# Shaping a small binder against the repressor AseR

Our target was AseR from Moorellaceae, a transcriptional repressor of the helix-turn-helix type.

Target sequence: MTLKEWEKTFKALGQHLRLRIIALLAEQELCVCELEEILGITQPAISQHLRVLKEADLVWEEKVSQWVFYHLNKEKLAAVLQGWLAYLDVPLAEKKEFTADYHKLLQLLENPKVACRPPRKRGSKDGDR

We started from this 90-residue minibinder: GSHEAENLLLKKQSEVAKEQFDLMKALGFSEDEINKALDEIMALEEKQYDEFERYMEENPGNSFEEYAAKIDKMIAELREKSLAVVKAHQ

The site on AseR had two parts. One ran from Gln15 to Arg20. The other ran from Leu39, through a loop of Gly40, Ile41 and Thr42, into a helix bearing Pro44, Ala45, Gln48, His49, Arg51 and Val52. The binder met them with its first two helices.

All structures and binding outcomes here were computed rather than measured, reflecting a model's assessment of each variant's interface. Each variant was built on the running best and compared with it.

## 1. Position 18

We began in the binder's first helix with lysine 18 to proline. The lysine had rested against the target's Thr42 and Pro44. This variant was predicted to bind worse. Proline kept only Pro44, and although the binder's Glu46 gained hydrogen bonds, its Asn7, Phe21 and Asn35 lost contacts. Proline lacks a backbone amide hydrogen, so it may have distorted the helix.

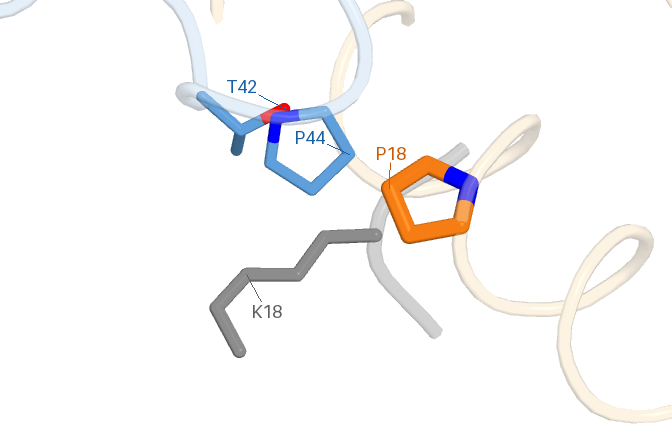
Lysine 18 to proline, with the old side chain gray, the new one orange, and the target's Thr42 and Pro44 blue. Each close-up shows one of several predicted models, with close polar atoms joined by dashes; some don't hold up in repeat predictions, and the text doesn't count them.

## 2. Positions 17 and 46

Next came alanine 17 to glycine with glutamate 46 to methionine. The alanine had grazed the target's Ala45, while the glutamate, in the second helix, lay against Gln15 and formed a salt bridge with Arg18. Predicted binding was far worse, and the binder could not be placed reliably. Glycine may have loosened the helix, though it was not tested alone.

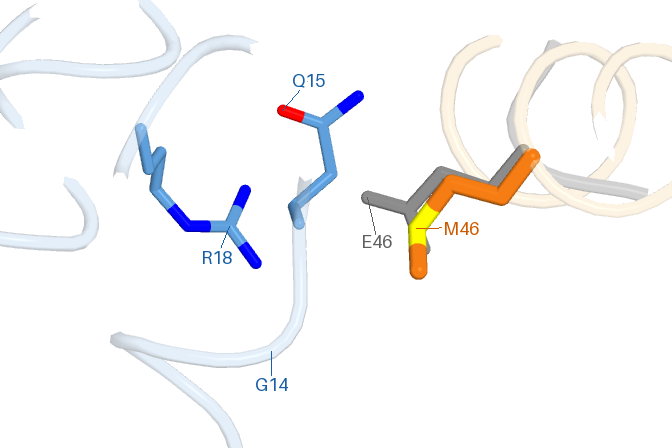
Glutamate 46 to methionine, near the target's Gly14, Gln15 and Arg18.

## 3. Positions 15 and 46

Glutamate 46 to methionine returned, now with glutamate 15 to asparagine, at a position that only brushed the target's Thr42. The pair was predicted to bind worse. Asparagine still brushed Thr42, and methionine kept Gln15 without the salt bridge. We could not tell which change carried the cost.

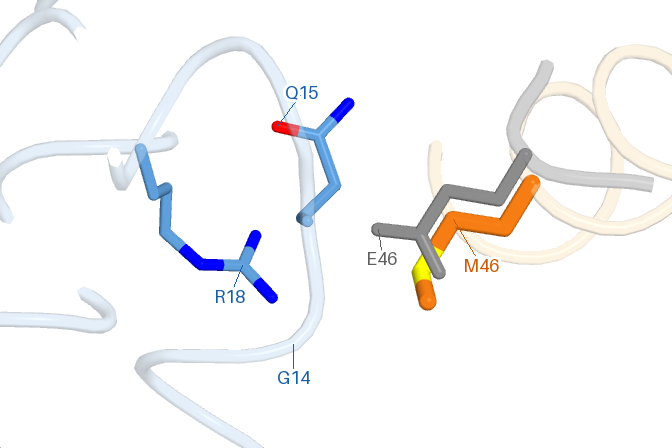
Glutamate 46 to methionine, with the target's Gln15 and Arg18.

## 4. Positions 10 and 21

This variant combined leucine 10 to valine and phenylalanine 21 to leucine. The original leucine had nestled against the target's His16 and Leu17, and the phenylalanine against Pro44. It was predicted to bind far worse, with no dependable arrangement of the complex. Shrinking both hydrophobic side chains perhaps removed too much packing.

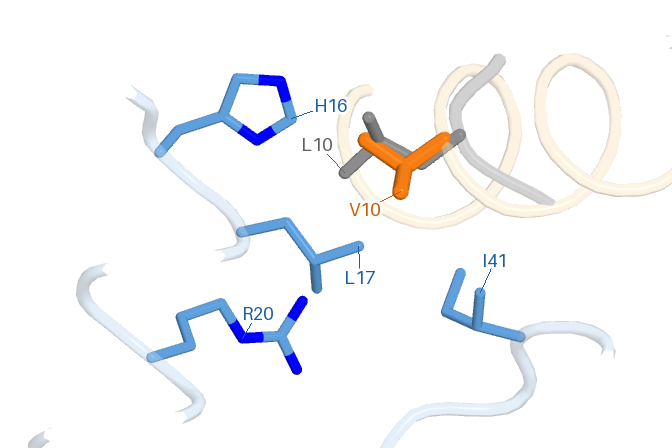
Leucine 10 to valine, among the target's His16, Leu17, Arg20 and Ile41.

## 5. Position 46

Glutamate 46 to lysine reversed the charge facing the target's Gln15 and Arg18. Predicted binding stayed about the same. The lysine merely skimmed the target's Gly14, which suggested that the salt bridge had been dispensable.

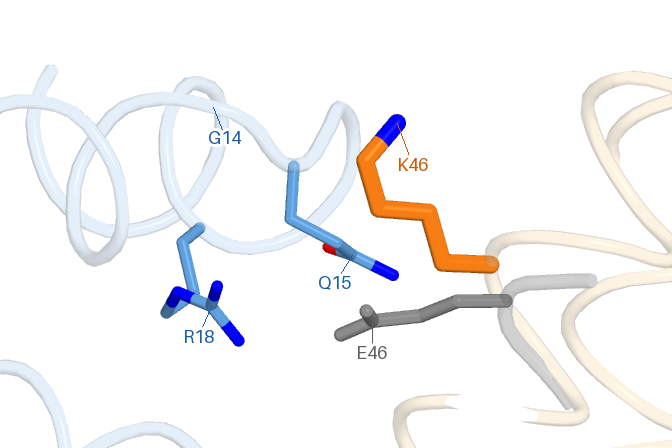
Glutamate 46 to lysine, beside the target's Gly14, Gln15 and Arg18.

## 6. Positions 15 and 46

Glutamate 46 to lysine was then joined by glutamate 15 to aspartate, at the fringe of the target's Thr42. Together they were predicted to bind far worse, and the binder's placement became uncertain. Since lysine alone had been tolerated, suspicion fell on the aspartate or the combination. The faint original contact did not explain it, though aspartate's weaker preference for helices might.

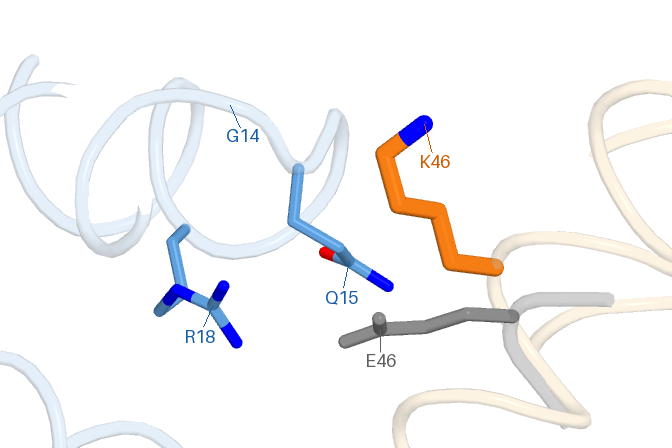
Glutamate 46 to lysine, with the target's Gln15 and Arg18.

## 7. Position 10

Leucine 10 to alanine trimmed the side chain lying against the target's His16 and Leu17. The variant was predicted to bind about as well as the running best. Alanine made only glancing contact with those residues and Ile41, so leucine's bulk appeared unnecessary.

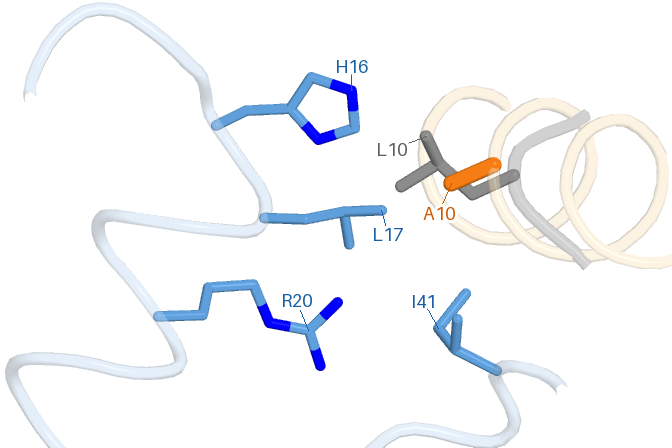
Leucine 10 to alanine, near the target's His16, Leu17 and Ile41.

## 8. Positions 42 and 49

In the second helix, methionine 42 to glutamine came with tyrosine 49 to asparagine. The methionine had sat among the target's Gln48, His49 and Val52, and the tyrosine against His16. The prediction was for far worse binding, and no trustworthy complex emerged. The more polar replacements may have been unable to supply the same packing.

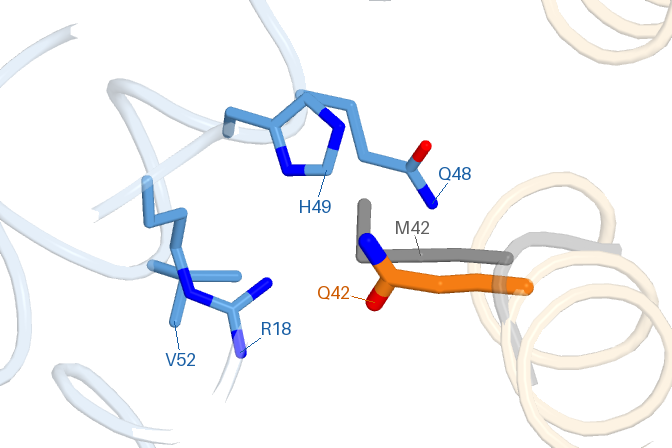
Methionine 42 to glutamine, among the target's Arg18, Gln48, His49 and Val52.

## 9. Positions 10 and 49

Tyrosine 49 to asparagine appeared again, with leucine 10 to proline. Both old residues had leaned on the target's His16. Predicted binding was essentially unchanged. Proline just reached the target's Ile41, asparagine just reached Gln15, and other contacts disappeared, leaving the tolerance unexplained. It did point toward the binder's Met42 as the likelier source of the previous loss.

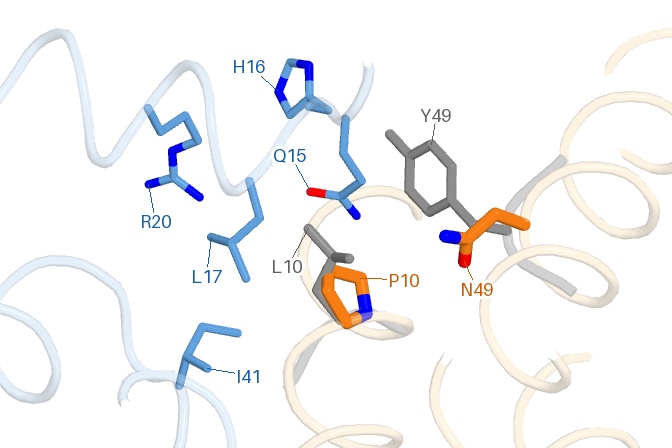
Leucine 10 to proline and tyrosine 49 to asparagine, near the target's Gln15, His16 and Ile41.

## 10. Position 35

Asparagine 35 to threonine altered a residue that touched the target's Arg51 and hydrogen-bonded through its own backbone to Gln48. This was predicted to bind worse. Threonine retained Arg51, but the hydrogen bond vanished, as did the contact between the binder's Leu38 and that same glutamine. Its branched side chain may have shifted the helix. The starting design remained the running best.

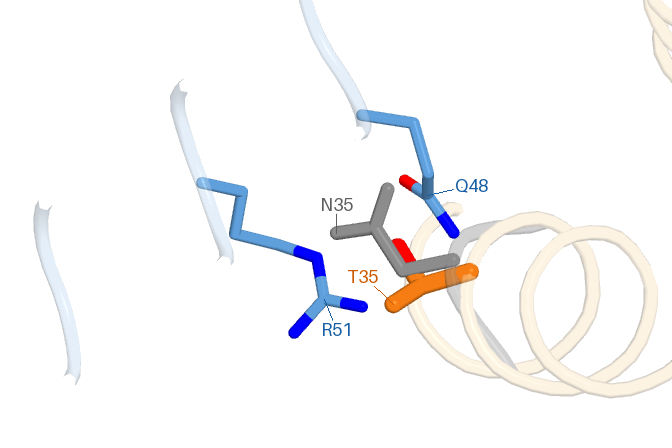
Asparagine 35 to threonine, beside the target's Gln48 and Arg51.

## 11. Positions 7 and 35

Here asparagine 7 to glutamine accompanied asparagine 35 to histidine. The first asparagine had hydrogen-bonded to the target's Arg20, and the second had met Gln48 and Arg51. The variant was predicted to bind better and became the running best.

Glutamine kept Arg20 and added a hydrogen bond to the backbone of the target's Leu39. Histidine preserved the old contacts and added hydrogen bonds to Gln48 and Arg51. Longer polar side chains probably reached more partners, although neither change could be credited alone. Meanwhile, the binder's Glu46 lost its salt bridge.

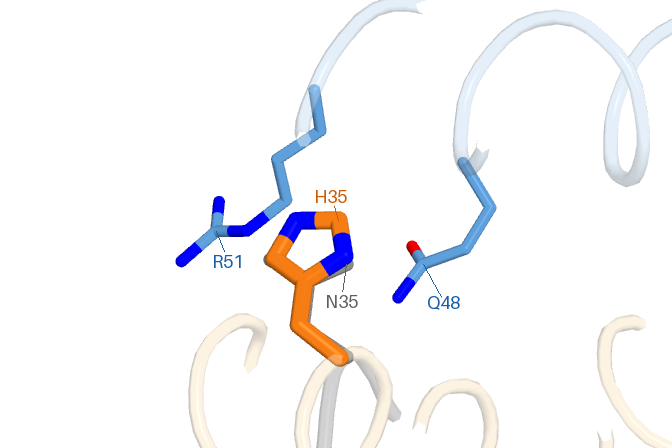
Asparagine 35 to histidine, beside the target's Gln48 and Arg51.

## 12. Positions 10 and 18

Leucine 10 to tyrosine and lysine 18 to tyrosine followed. The leucine had contacted the target's His16 and Leu17, the lysine Thr42 and Pro44. Binding was predicted to be far worse, and the model found no convincing fit. One or both rings may have crowded the interface.

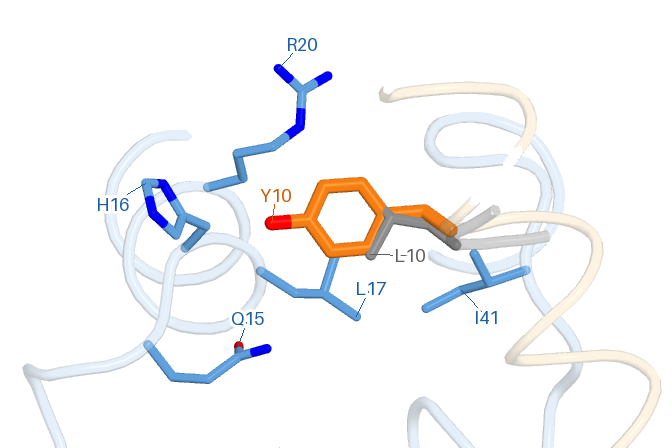
Leucine 10 to tyrosine, among the target's His16, Leu17, Arg20 and Ile41.

## 13. Position 21

Phenylalanine 21 to tyrosine added a hydroxyl to the ring resting on the target's Pro44. Predicted binding hardly moved, and the change was not kept. Tyrosine made the same contact, presumably because the ring did the work.

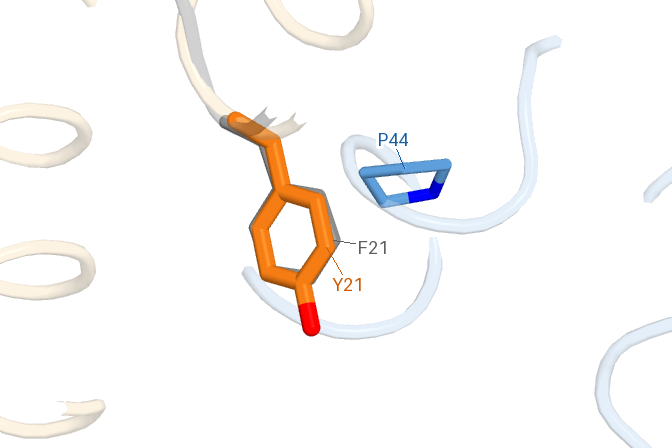
Phenylalanine 21 to tyrosine, next to the target's Pro44.

## 14. Position 46

Glutamate 46 to aspartate shortened a side chain that by now only grazed the target's Gly14 and Gln15. Better binding was predicted, and the change was carried forward. Aspartate formed a hydrogen bond to Gln15, perhaps because the shorter chain held its carboxylate at a more suitable distance.

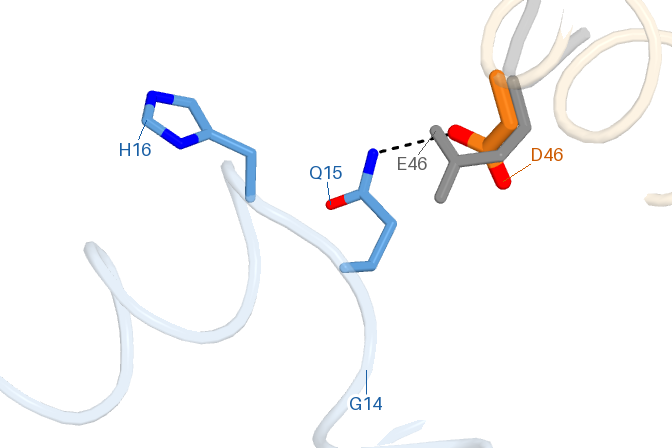
Glutamate 46 to aspartate, near the target's Gly14, Gln15 and His16.

## 15. Positions 7 and 14

Glutamine 7 to aspartate was paired with serine 14 to valine. The glutamine had hydrogen-bonded to the target's Arg20 and Leu39. The serine had fitted against Ile41 and Thr42, making hydrogen bonds with Thr42 that involved both backbones. This variant was predicted to bind far worse and had no reliable docked position. Aspartate's side chain cannot donate a hydrogen bond and valine lacks serine's hydroxyl, so either could have undone an attachment.

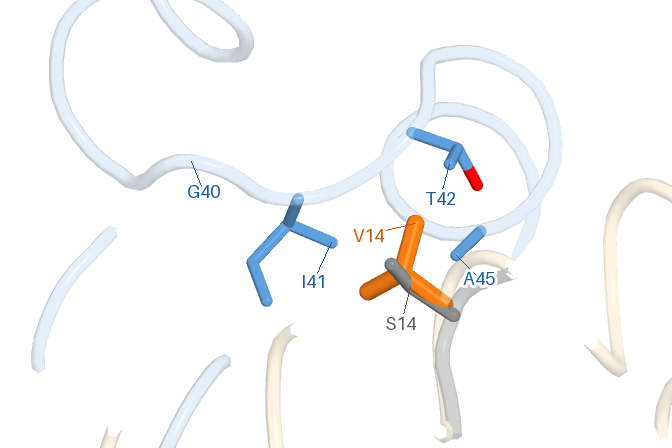
Serine 14 to valine, overlaid on the earlier design's pose, with the target's Gly40, Ile41, Thr42 and Ala45.

## 16. Positions 18 and 39

Then came lysine 18 to serine with aspartate 39 to tryptophan. The lysine had lain along the target's Thr42 and Pro44, while the aspartate hydrogen-bonded to Gln48 and paired with the charge of Arg51. The result was far worse predicted binding.

Serine hydrogen-bonded to Thr42, tryptophan met the target's Val52, and the binder's Asp32 took up a salt bridge with Arg51. These gains apparently could not replace the Pro44 contact and the original aspartate's interactions.

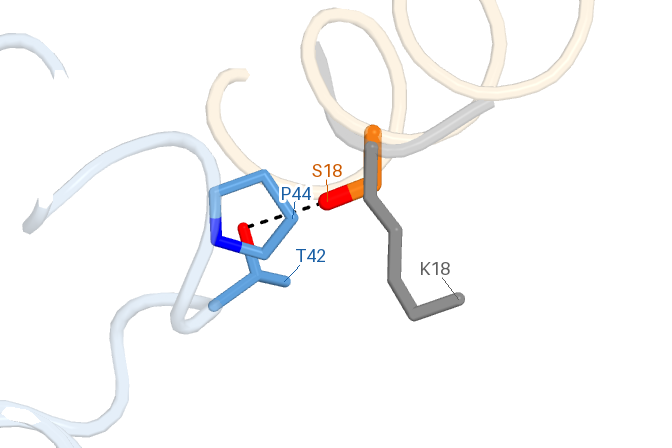
Lysine 18 to serine, beside the target's Thr42 and Pro44.

## 17. Positions 46 and 49

Aspartate 46 to leucine and tyrosine 49 to threonine replaced the partners of the target's Gln15 and His16, respectively. The pair was predicted to bind far worse. Leucine only skimmed Gly14 and Gln15, threonine found no consistent partner, and the binder's Leu10 lost its packing against the target's Leu17. The hold on this whole patch seemed to have loosened.

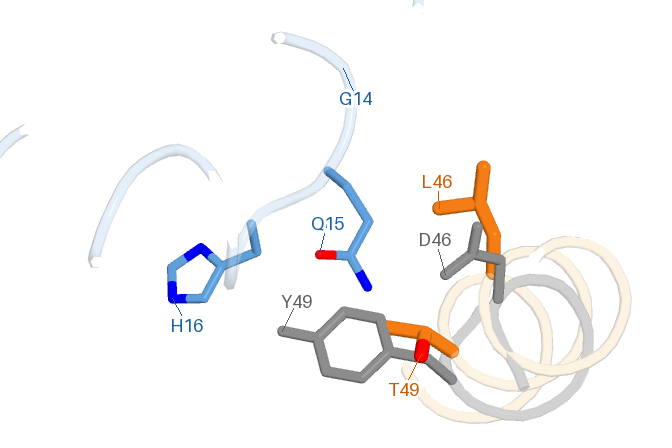
Aspartate 46 to leucine and tyrosine 49 to threonine, near the target's Gly14, Gln15 and His16.

## 18. Positions 11 and 17

Lysine 11 to glutamine arrived with alanine 17 to methionine. The lysine had lightly touched the target's Gly40 and Ile41, and the alanine Ala45. This variant was predicted to bind better, and both changes joined the running best. Glutamine's contacts stayed faint, whereas methionine settled against Ala45. Filling that space was the likelier explanation, though the changes were never separated.

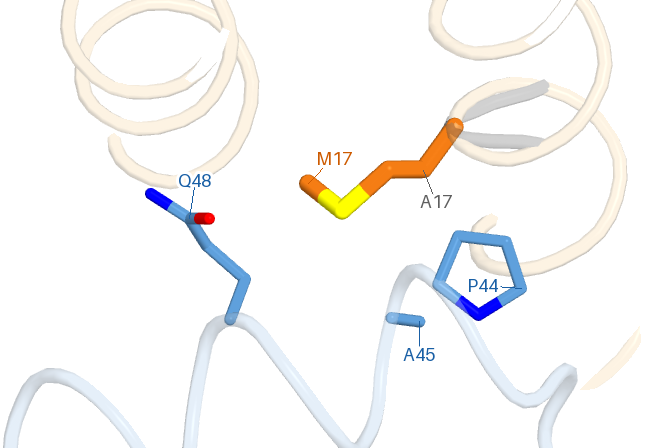
Alanine 17 to methionine, with the target's Pro44, Ala45 and Gln48.

## 19. Positions 14 and 15

Serine 14 to arginine was combined with glutamate 15 to tyrosine. The serine had been tucked against the target's Ile41 and Thr42, with the glutamate just reaching Thr42. Predicted binding was far worse, and the model could not settle on a complex. Arginine was plausibly too large for so close an approach, although tyrosine may have contributed.

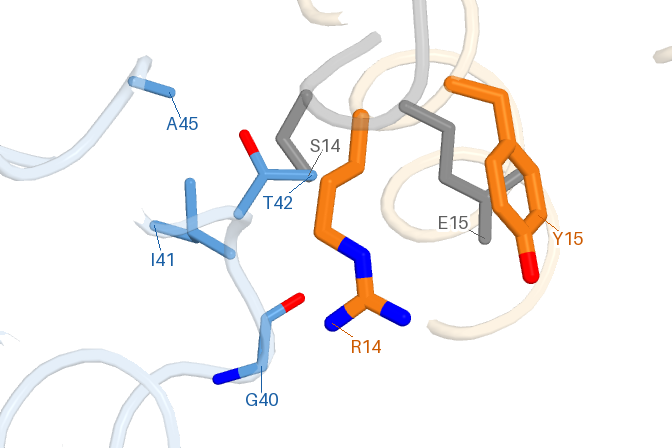
Serine 14 to arginine and glutamate 15 to tyrosine, near the target's Gly40, Ile41, Thr42 and Ala45.

## What AseR asked of a binder

The overall best was variant 18, predicted to bind far better than the start, with a confidently modelled interface. Its new residues were Gln7, Gln11, Met17, His35 and Asp46.

Final sequence: GSHEAEQLLLQKQSEVMKEQFDLMKALGFSEDEIHKALDEIMALEDKQYDEFERYMEENPGNSFEEYAAKIDKMIAELREKSLAVVKAHQ

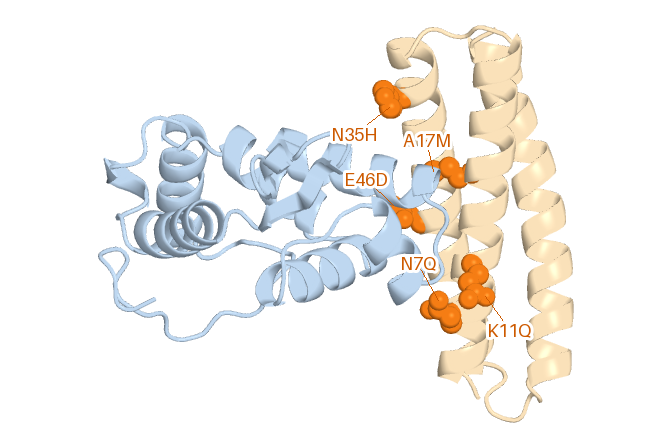
The final complex, with the target pale blue, the binder pale orange, and side chains that differ from the start as orange spheres.

Along the binder's first helix, the predictions favored glutamine at 7 to link the target's Arg20 and Leu39, and a small serine at 14 against Ile41 and Thr42. They also favored methionine at 17 over the target's Ala45, with a long lysine at 18 and an aromatic ring at 21 against Pro44.

Along the second helix, they favored histidine at 35 for hydrogen bonds to the target's Gln48 and Arg51, aspartate at 39 for a hydrogen bond to Gln48, and hydrophobic residues at 38 and 42 around that glutamine. A short acid at 46 suited the target's Gln15 and was the only improvement traced to a single change. The binder's Leu10 and Tyr49 covered the target's His16 but tolerated some replacements.

The predictions argued against proline at binder position 18 and threonine at 35. With less certainty, because those changes came in pairs, they also argued against enlarging the binder's Ser14, replacing its Glu15, Asp39 or Met42, or putting a hydrophobic side chain at 46.